# Designing a minibinder against GldM

The target is the gliding motility-associated protein GldM N-terminal domain-containing protein of Sphingobacterium alkalisoli.

Target sequence: MLLFFLFVGLGEVSLAQTYIQGVAVRPFSEIAHTNTHISTTNRMAYSAAKDLVNSFYTYTTRIKGLDKMAGEYFLVDDMVVQLVCRNRTNDYDFRPFTQTQIELREMFTNMIGETNTLEADYYDELKTVNGSEVLIKYYKSANFKSFFMQDLLSKYVVLGNIYCSMQDIAKAETFIDTLVGSIVFK

Starting binder: MTIKEAIKKMRDSGLDVLADILQDYLEEFGDDLSDEEVKSKVAILLDIYYFNVKELGLEKEFFKRR

Computed backbone of the complex, before any changes:
């Protein structure tokens, strides 16, 4: 029993050695799994992912700042999936995504005004999937799909972004629903 | 709103990293975006800021020189 607890503790320490300003970022495969094609065999190098993601956009919809977003990149059925994972067990101010949804919408209103105009282009969906909280976000004119997911029991957080060509928007929307429904936190 | 107005508003709100990203866009691609396109880019940048700063605690890395 003591050896089991020490082994589990050592496993957690060995998993989270990537430091970004004192926050331990963990590989997706160490925090969760899925029955979709998200595995180490689907991983792509950052430079390859950046090139493919950039090819999906015209310059008017191009996402600047992709190099500022940490994470792992995966090639899935001609789409790029970006996953960033974090252990929040030791955080002092854990926050439910009901609050996240409100705060995001308030930031949008304060910065860009009329929520009705934004809501014609932006929408989100908050749901519970197998005890995990999921907030899915869609940005139509920018062809950008994103989700936050957290396991409240273990306090793990996954951020996922789905990048696709304009032809594959409907496929990406179906896939993100399938993906979040298939994520199982370890 | 124009991209220049968005840049000013982000700087006035202390979101200099996001303003710099938009400034880089303006310098590379010019100021030919519609109101809706600018607002959509601002919304995405705010989402990126929220997750990296609020949920991941990466504010020091996020605010470093680009």
């Amino acid at each position: 029993m003591l050896l089991f607890f020490l082994f589990v503790g050592l496993g957690e320490v060995s998993l989270a050695q990537t430091y970004i300003q004192g926050v331990a970022v963990r590989p997706f495969s160490e925090i969760a799994h899925t029955n979709t094609h998200i595995s180490t065999t689907n991983r792509m190098a950052y430079s390859a992912a950046k090139d493919l993601v950039n090819s999906f956009y015209t310059y008017t919809t191009r996402i600047k700042g992709l190099d500022k977003m940490a994470g792992e990149y995966f090639l899935v059925d001609d789409m790029v999936v970006q996953l960033v994972c974090r252990n929040r067990t030791n955080d002092y101010d854990f926050r439910p995504f009901t609050q996240t949804q409100i705060e995001l919408r308030e930031m949008f209103t304060n910065m860009i005004g009329e929520t009705n105009t934004l809501e014609a282009d932006y929408y989100d969906e908050l749901k519970t999937v197998n005890g995990s909280e999921v907030l899915i976000k869609y940005y139509k004119s920018a062809n950008f799909k994103s989700f936050f997911m957290q396991d409240l029991l273990s306090k793990y957080v996954v951020l996922g972004n789905i990048y696709c060509s304009m032809q594959d928007i409907a496929k990406a929307e179906t896939f993100i629903d399938t993906l979040v429904g298939s994520i199982v936190f370890k | 709103m124009t991209i220049k107005e968005a840049i000013k508003k982000m700087r006035d709100s202390g979101l200099d990293v996001l303003a710099d990203i938009l400034q880089d866009y303006l310098e590379e691609f010019g100021d030919d975006l519609s109101d809706e396109e600018v607002k959509s880019k601002v919304a995405i940048l705010l989402d990126i800021y929220y997750f990296n700063v609020k949920e991941l605690g990466l504010e020091k890395e996020f605010f470093k020189r680009r």

All structures and binding effects here are computed predictions that experiments would have to confirm.

## 1. Candidate M10L/E28Y/F51V/R66E

Problem: Binder Met10 contacts target Met111, Glu28 pairs with target Arg62, Phe51 rests against target Val84, Phe148 and Leu159, and Arg66 has no lasting partner. Does M10L/E28Y/F51V/R66E leave binding intact?

Solution: No, predicted binding is severely impaired. The binder docks differently, Leu10 and Tyr28 lose their partners, and Val51 only grazes target Gln21. Lost hydrophobic packing and the broken salt bridge may both contribute. The starting binder remains the parent sequence.

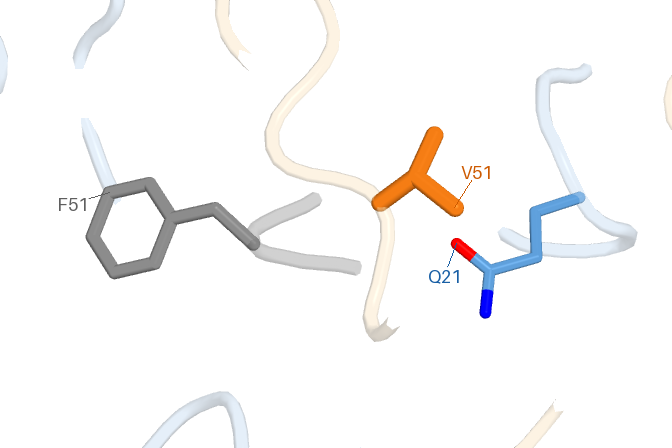
F51V near target Gln21, with the old binder overlaid on the new pose (old side chain gray, new orange, target residues blue). Only one of the repeated predictions is pictured each time, with dashes for its possible hydrogen bonds; the description keeps to bonds found in a majority of the models.

## 2. Candidate E36R/A43M

Problem: On the binder's third helix, Glu36 sits near the like-charged target Asp121, and Ala43 touches target Phe108 and Tyr139. Would E36R/A43M be a gain or a loss?

Solution: A predicted gain. Arg36 forms a salt bridge with Asp121, while Met43 also reaches target Ile112, Asp121 and Tyr122. Turning repulsion into attraction and filling a largely hydrophobic pocket could both help. This becomes the parent sequence.

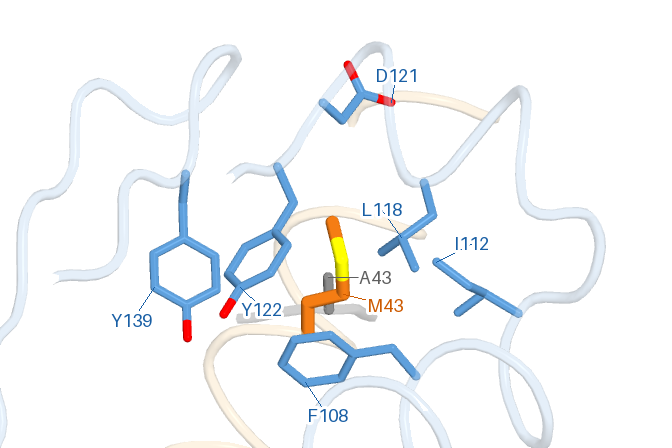
A43M among target Phe108, Ile112, Asp121, Tyr122 and Tyr139.

## 3. Candidate E37N

Problem: Binder Glu37, on the third helix, makes no persistent target contact. Does the E37N variant hold on as well as before?

Solution: No, it is predicted to hold far less well and is dropped. Asn37 merely brushes target Ser141, which explains little. The binder shifts, however, and its Lys9 loses hold of target Met111, suggesting an indirect effect.

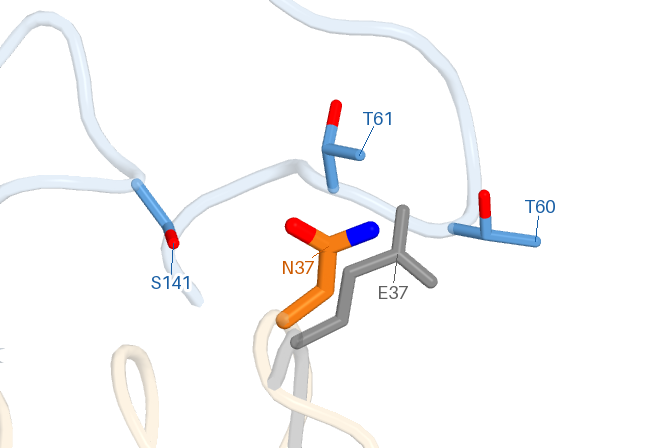
E37N near target Thr60, Thr61 and Ser141.

## 4. Candidate K9R

Problem: Lys9, on the binder's first helix, lies against target Met111 and hydrogen-bonds to its backbone. What happens to binding with K9R?

Solution: Predicted binding is roughly unchanged, so the parent sequence stays. Arg9 keeps both interactions, probably because it too is a long hydrogen-bond donor.

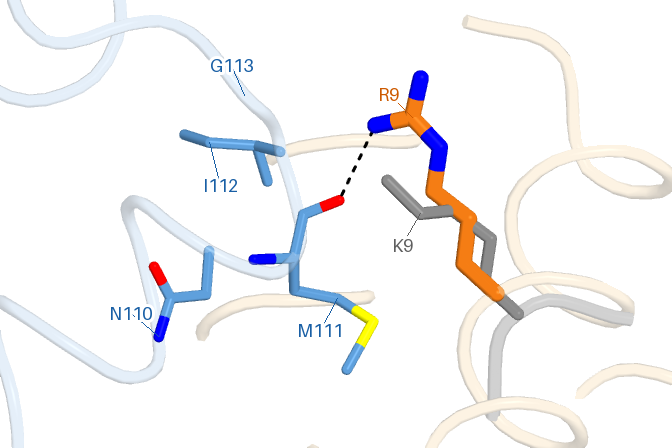
K9R beside target Asn110, Met111, Ile112 and Gly113.

## 5. Candidate I48V/L56I/K60G/E61D

Problem: Binder Ile48 touches target Met69 and Leu56 touches target Arg86, while the binder's loop residues Lys60 and Glu61 have no regular partners. Is I48V/L56I/K60G/E61D a tighter or looser binder?

Solution: Neither; computed affinity about matches the parent sequence, which is retained. Val48 meets target Leu66 instead, Ile56 keeps Arg86, and the loop positions stay unengaged. Preserving hydrophobic character at 48 and 56 may be enough.

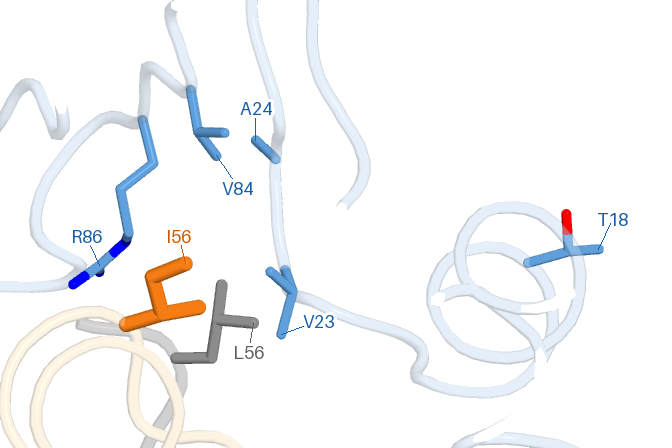
L56I near target Val23, Val84 and Arg86.

## 6. Candidate M43R/L46A/K54E/E59Y

Problem: Binder Met43 and Leu46 share the hydrophobic surface around target Phe108, Lys54 lies near the like-charged target Arg95, and Glu59 is unengaged. Does M43R/L46A/K54E/E59Y leave binding intact?

Solution: No, the prediction is much worse, and the candidate is discarded. No reliable pose emerges, so its contacts are unknown. Burying a charge at 43 and leaving a cavity at 46 are plausible causes.

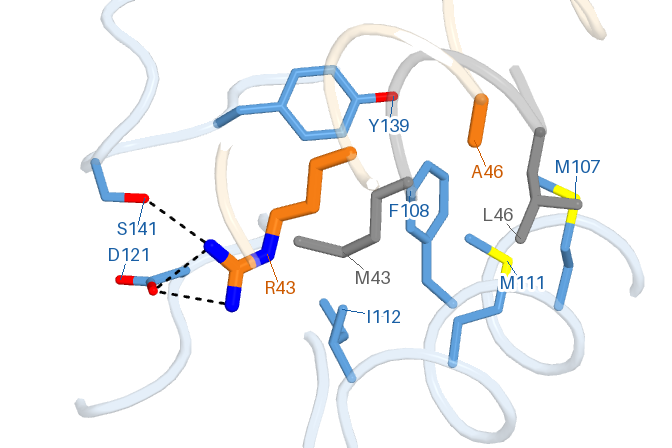
M43R/L46A with target Met107, Phe108, Met111, Ile112 and Tyr139.

## 7. Candidate L15E/L45K/I48T/E55D

Problem: Binder Leu15 and Leu45 lightly touch target Met111 and Lys64, respectively. Binder Ile48 contacts target Met69, and Glu55 pairs with target Arg86. Would L15E/L45K/I48T/E55D be a gain or a loss?

Solution: A large predicted loss, so it is set aside. Lys45 pairs with target Asp67, Asp55 keeps Arg86 and adds hydrogen bonds, and Thr48 keeps Met69, but binder Lys9 leaves target Met111. The new polar contacts may not compensate for replacing three hydrophobic side chains.

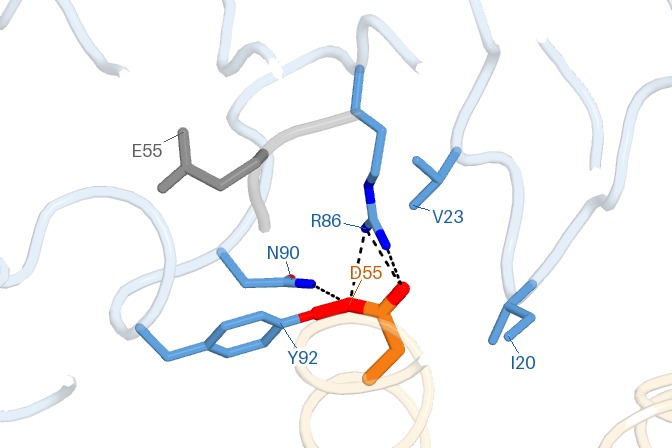
E55D near target Arg86, Asn90 and Tyr92, with the old binder overlaid on the new pose.

## 8. Candidate I48F/F51V

Problem: On the binder's third helix, Ile48 meets target Met69, and Phe51 covers target Val84, Phe148 and Leu159. Does the I48F/F51V variant hold on as well as before?

Solution: No, predicted binding falls sharply, with no trustworthy pose, and the parent sequence stands. Both candidates carrying F51V fare badly, hinting that valine is too small here, although Phe48 could also crowd its neighbors.

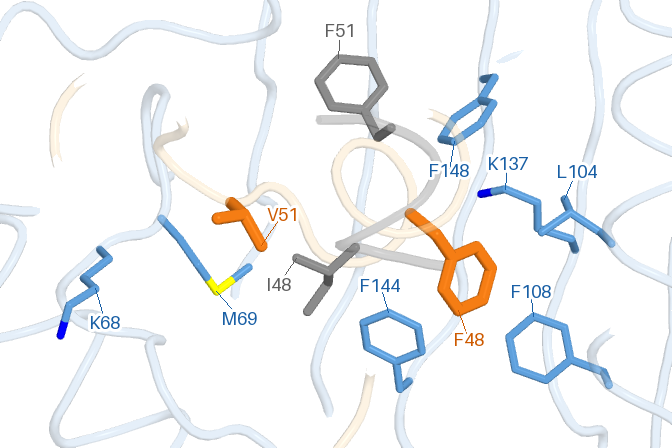
I48F/F51V with target Met69, Leu104, Phe144 and Phe148.

## 9. Candidate F51W/K54L

Problem: Binder Phe51 sits on the target's strand residues Val84, Phe148 and Leu159, and binder Lys54 is close to target Arg95. What happens to binding with F51W/K54L?

Solution: Very little in the prediction, and neither substitution is kept. Trp51 retains those partners and adds target Met69, Gly160 and Asn161, while Leu54 touches nothing consistently. The site seems to accept a larger ring without rewarding it.

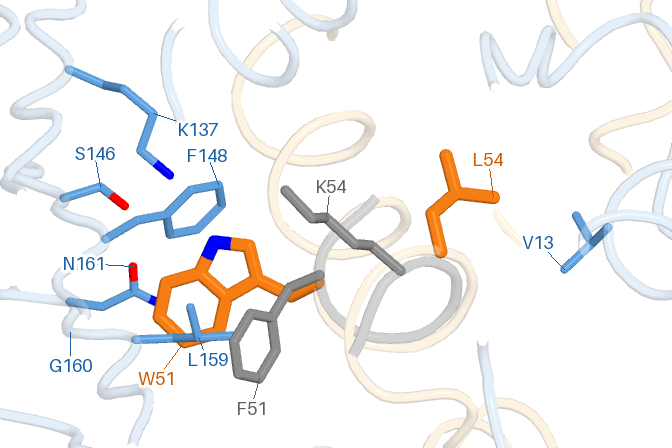
F51W/K54L near target Phe148, Leu159, Gly160 and Asn161.

## 10. Candidate S40T

Problem: Ser40, on the binder's third helix, just brushes target Ser141 and Ala142. Is the S40T variant a tighter or looser binder?

Solution: Tighter, by prediction, and it becomes the parent sequence. Thr40 only skims target Asp121 and Ala142, which hardly explains the gain. Its extra methyl may reseat the binder, whose Glu28 regains a salt bridge with target Arg62.

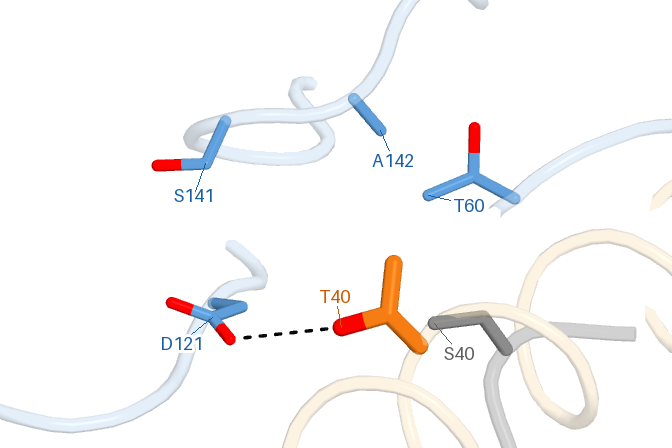
S40T near target Thr60, Asp121, Ser141 and Ala142.

## 11. Candidate F62D/K64Y

Problem: In the binder's tail, Phe62 touches target Leu66, and Lys64 has no stable partner. Does F62D/K64Y leave binding intact?

Solution: Yes, predicted binding is essentially untouched, and the parent sequence stays. Asp62 grazes target Lys68 and Tyr64 remains free, suggesting that these positions contribute little in this pose.

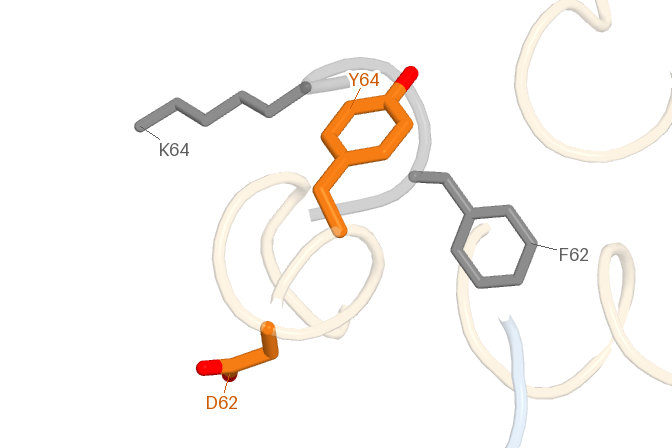
F62D/K64Y with the old binder overlaid on the new pose and no target residue close enough to draw.

## 12. Candidate L46I/L58M/F62D/K64Y

Problem: Binder Leu46 rests on target Met107, Phe108 and Met111, Phe62 touches target Leu66, and binder Leu58 and Lys64 are unengaged. Would L46I/L58M/F62D/K64Y be a gain or a loss?

Solution: A predicted gain, and all four are carried forward. Ile46 keeps the same partners, Met58 reaches target Ile20, and Tyr64 now lies along target Ile63, Lys64 and Gly65. Since F62D/K64Y alone was neutral, the benefit probably requires L46I, L58M or both, perhaps by helping the tail settle.

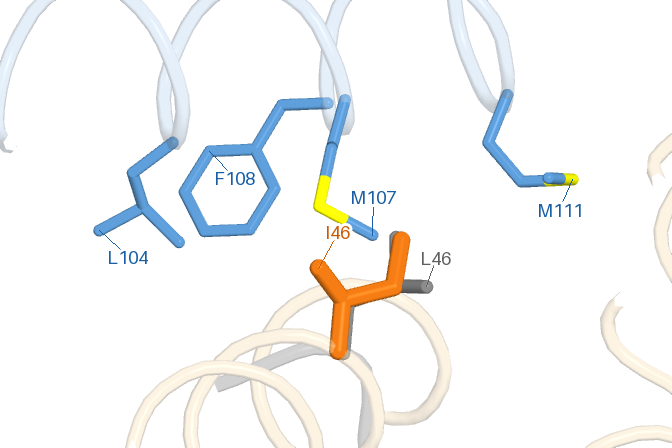
L46I against target Leu104, Met107, Phe108 and Met111.

## 13. Candidate L15I/F29L/E55P/E59R

Problem: Binder Leu15 contacts target Met107, Phe29 contacts target Arg62, Glu55 forms salt bridges with target Arg88 and Arg95, and Glu59 is unengaged. Does the L15I/F29L/E55P/E59R variant hold on as well as before?

Solution: No, it is expected to hold less well and is dropped. Pro55 forfeits both salt bridges and may distort the helix, Leu29 loses Arg62, and Ile15 makes only glancing contact. Any of these could be responsible.

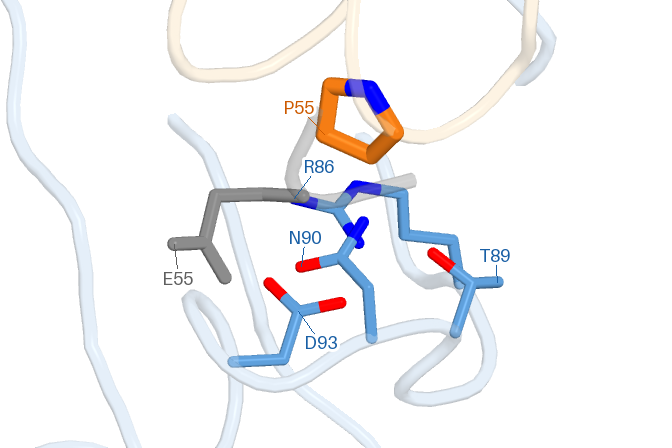
E55P near target Arg86, Thr89 and Asn90, with the old binder overlaid on the new pose.

## 14. Candidate M1A

Problem: The binder's N-terminal Met1 leans on target Ile112. What happens to binding with M1A?

Solution: Predicted binding weakens, so Met1 stays. Ala1 loses the contact, presumably being too short. The binder also shifts, breaking the hydrogen bond from its Lys9 to target Met111.

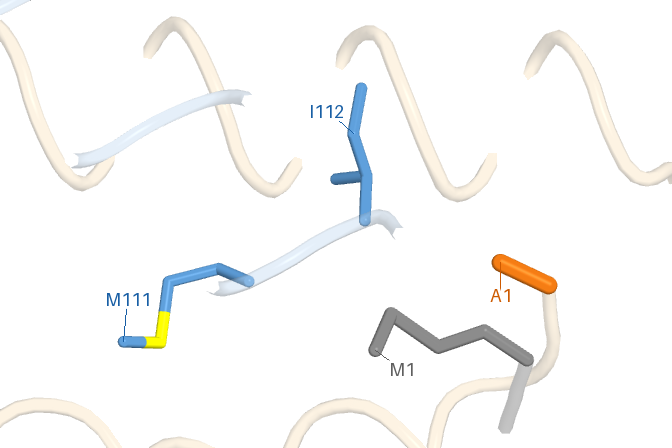
M1A beside target Met111 and Ile112.

## 15. Candidate E28D

Problem: Glu28, on the binder's second helix, has no lasting partner in the current parent sequence. Is the E28D variant a tighter or looser binder?

Solution: Neither; modelled affinity is about the same, and the substitution is not adopted. Asp28 forms a salt bridge with target Lys64, but such pairs may add little when exposed to water.

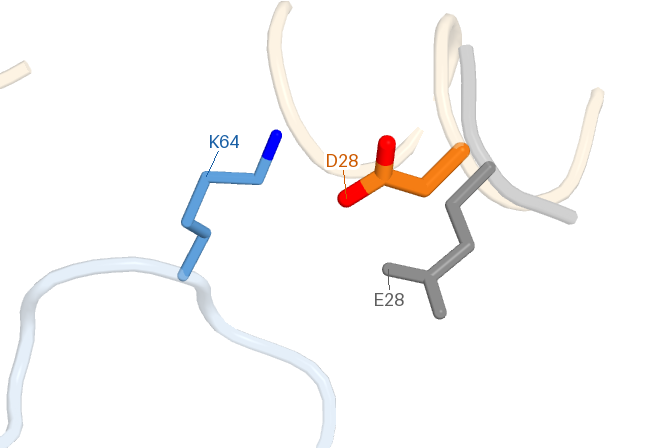
E28D beside target Lys64.

## The resulting design

Candidate 12 is the overall best, carrying E36R/S40T/A43M/L46I/L58M/F62D/K64Y. It has a confidently modelled interface and far better predicted binding than the starting binder.

Final sequence: MTIKEAIKKMRDSGLDVLADILQDYLEEFGDDLSDREVKTKVMILIDIYYFNVKELGMEKEDFYRR

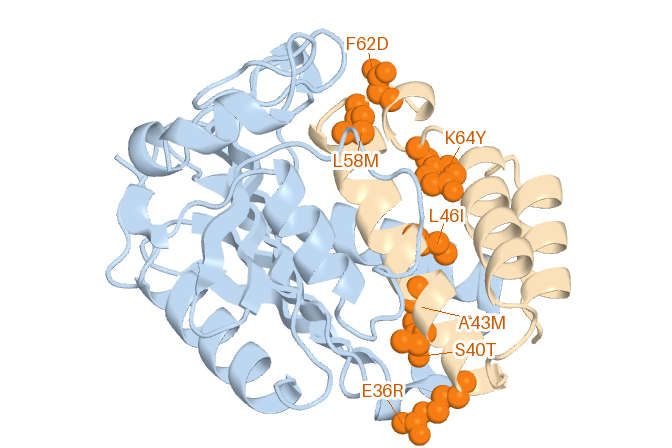
The final complex, with the target pale blue, the binder pale orange and side chains that differ from the start as orange spheres.

## What this target wants

The predictions favor a hydrophobic face on the binder's third helix: Val42, Met43 and Ile46 against target Met107, Phe108, Met111 and Ile112, and a large aromatic at 51 against target Phe148 and Leu159. Threonine is preferred to serine at 40. Binder Met1 and a long hydrogen-bond donor at 9 appear to secure the edge near target Met111 and Ile112, while Met58 and Tyr64 extend the packing to the target's loops.

Around this core, the favored design matches charges: binder Arg36 with target Asp121, Asp47 with target Lys137, and Glu55 with target Arg88 and Arg95. Binder Tyr50 adds hydrogen bonds to target Arg95 and Glu103.

The predictions argue against M1A and E37N individually. More tentatively, because they were tried only in combinations, they discourage shrinking binder positions 46 or 51, making its hydrophobic face polar, and placing proline at 55. Extra contacts alone do not reliably improve predicted binding.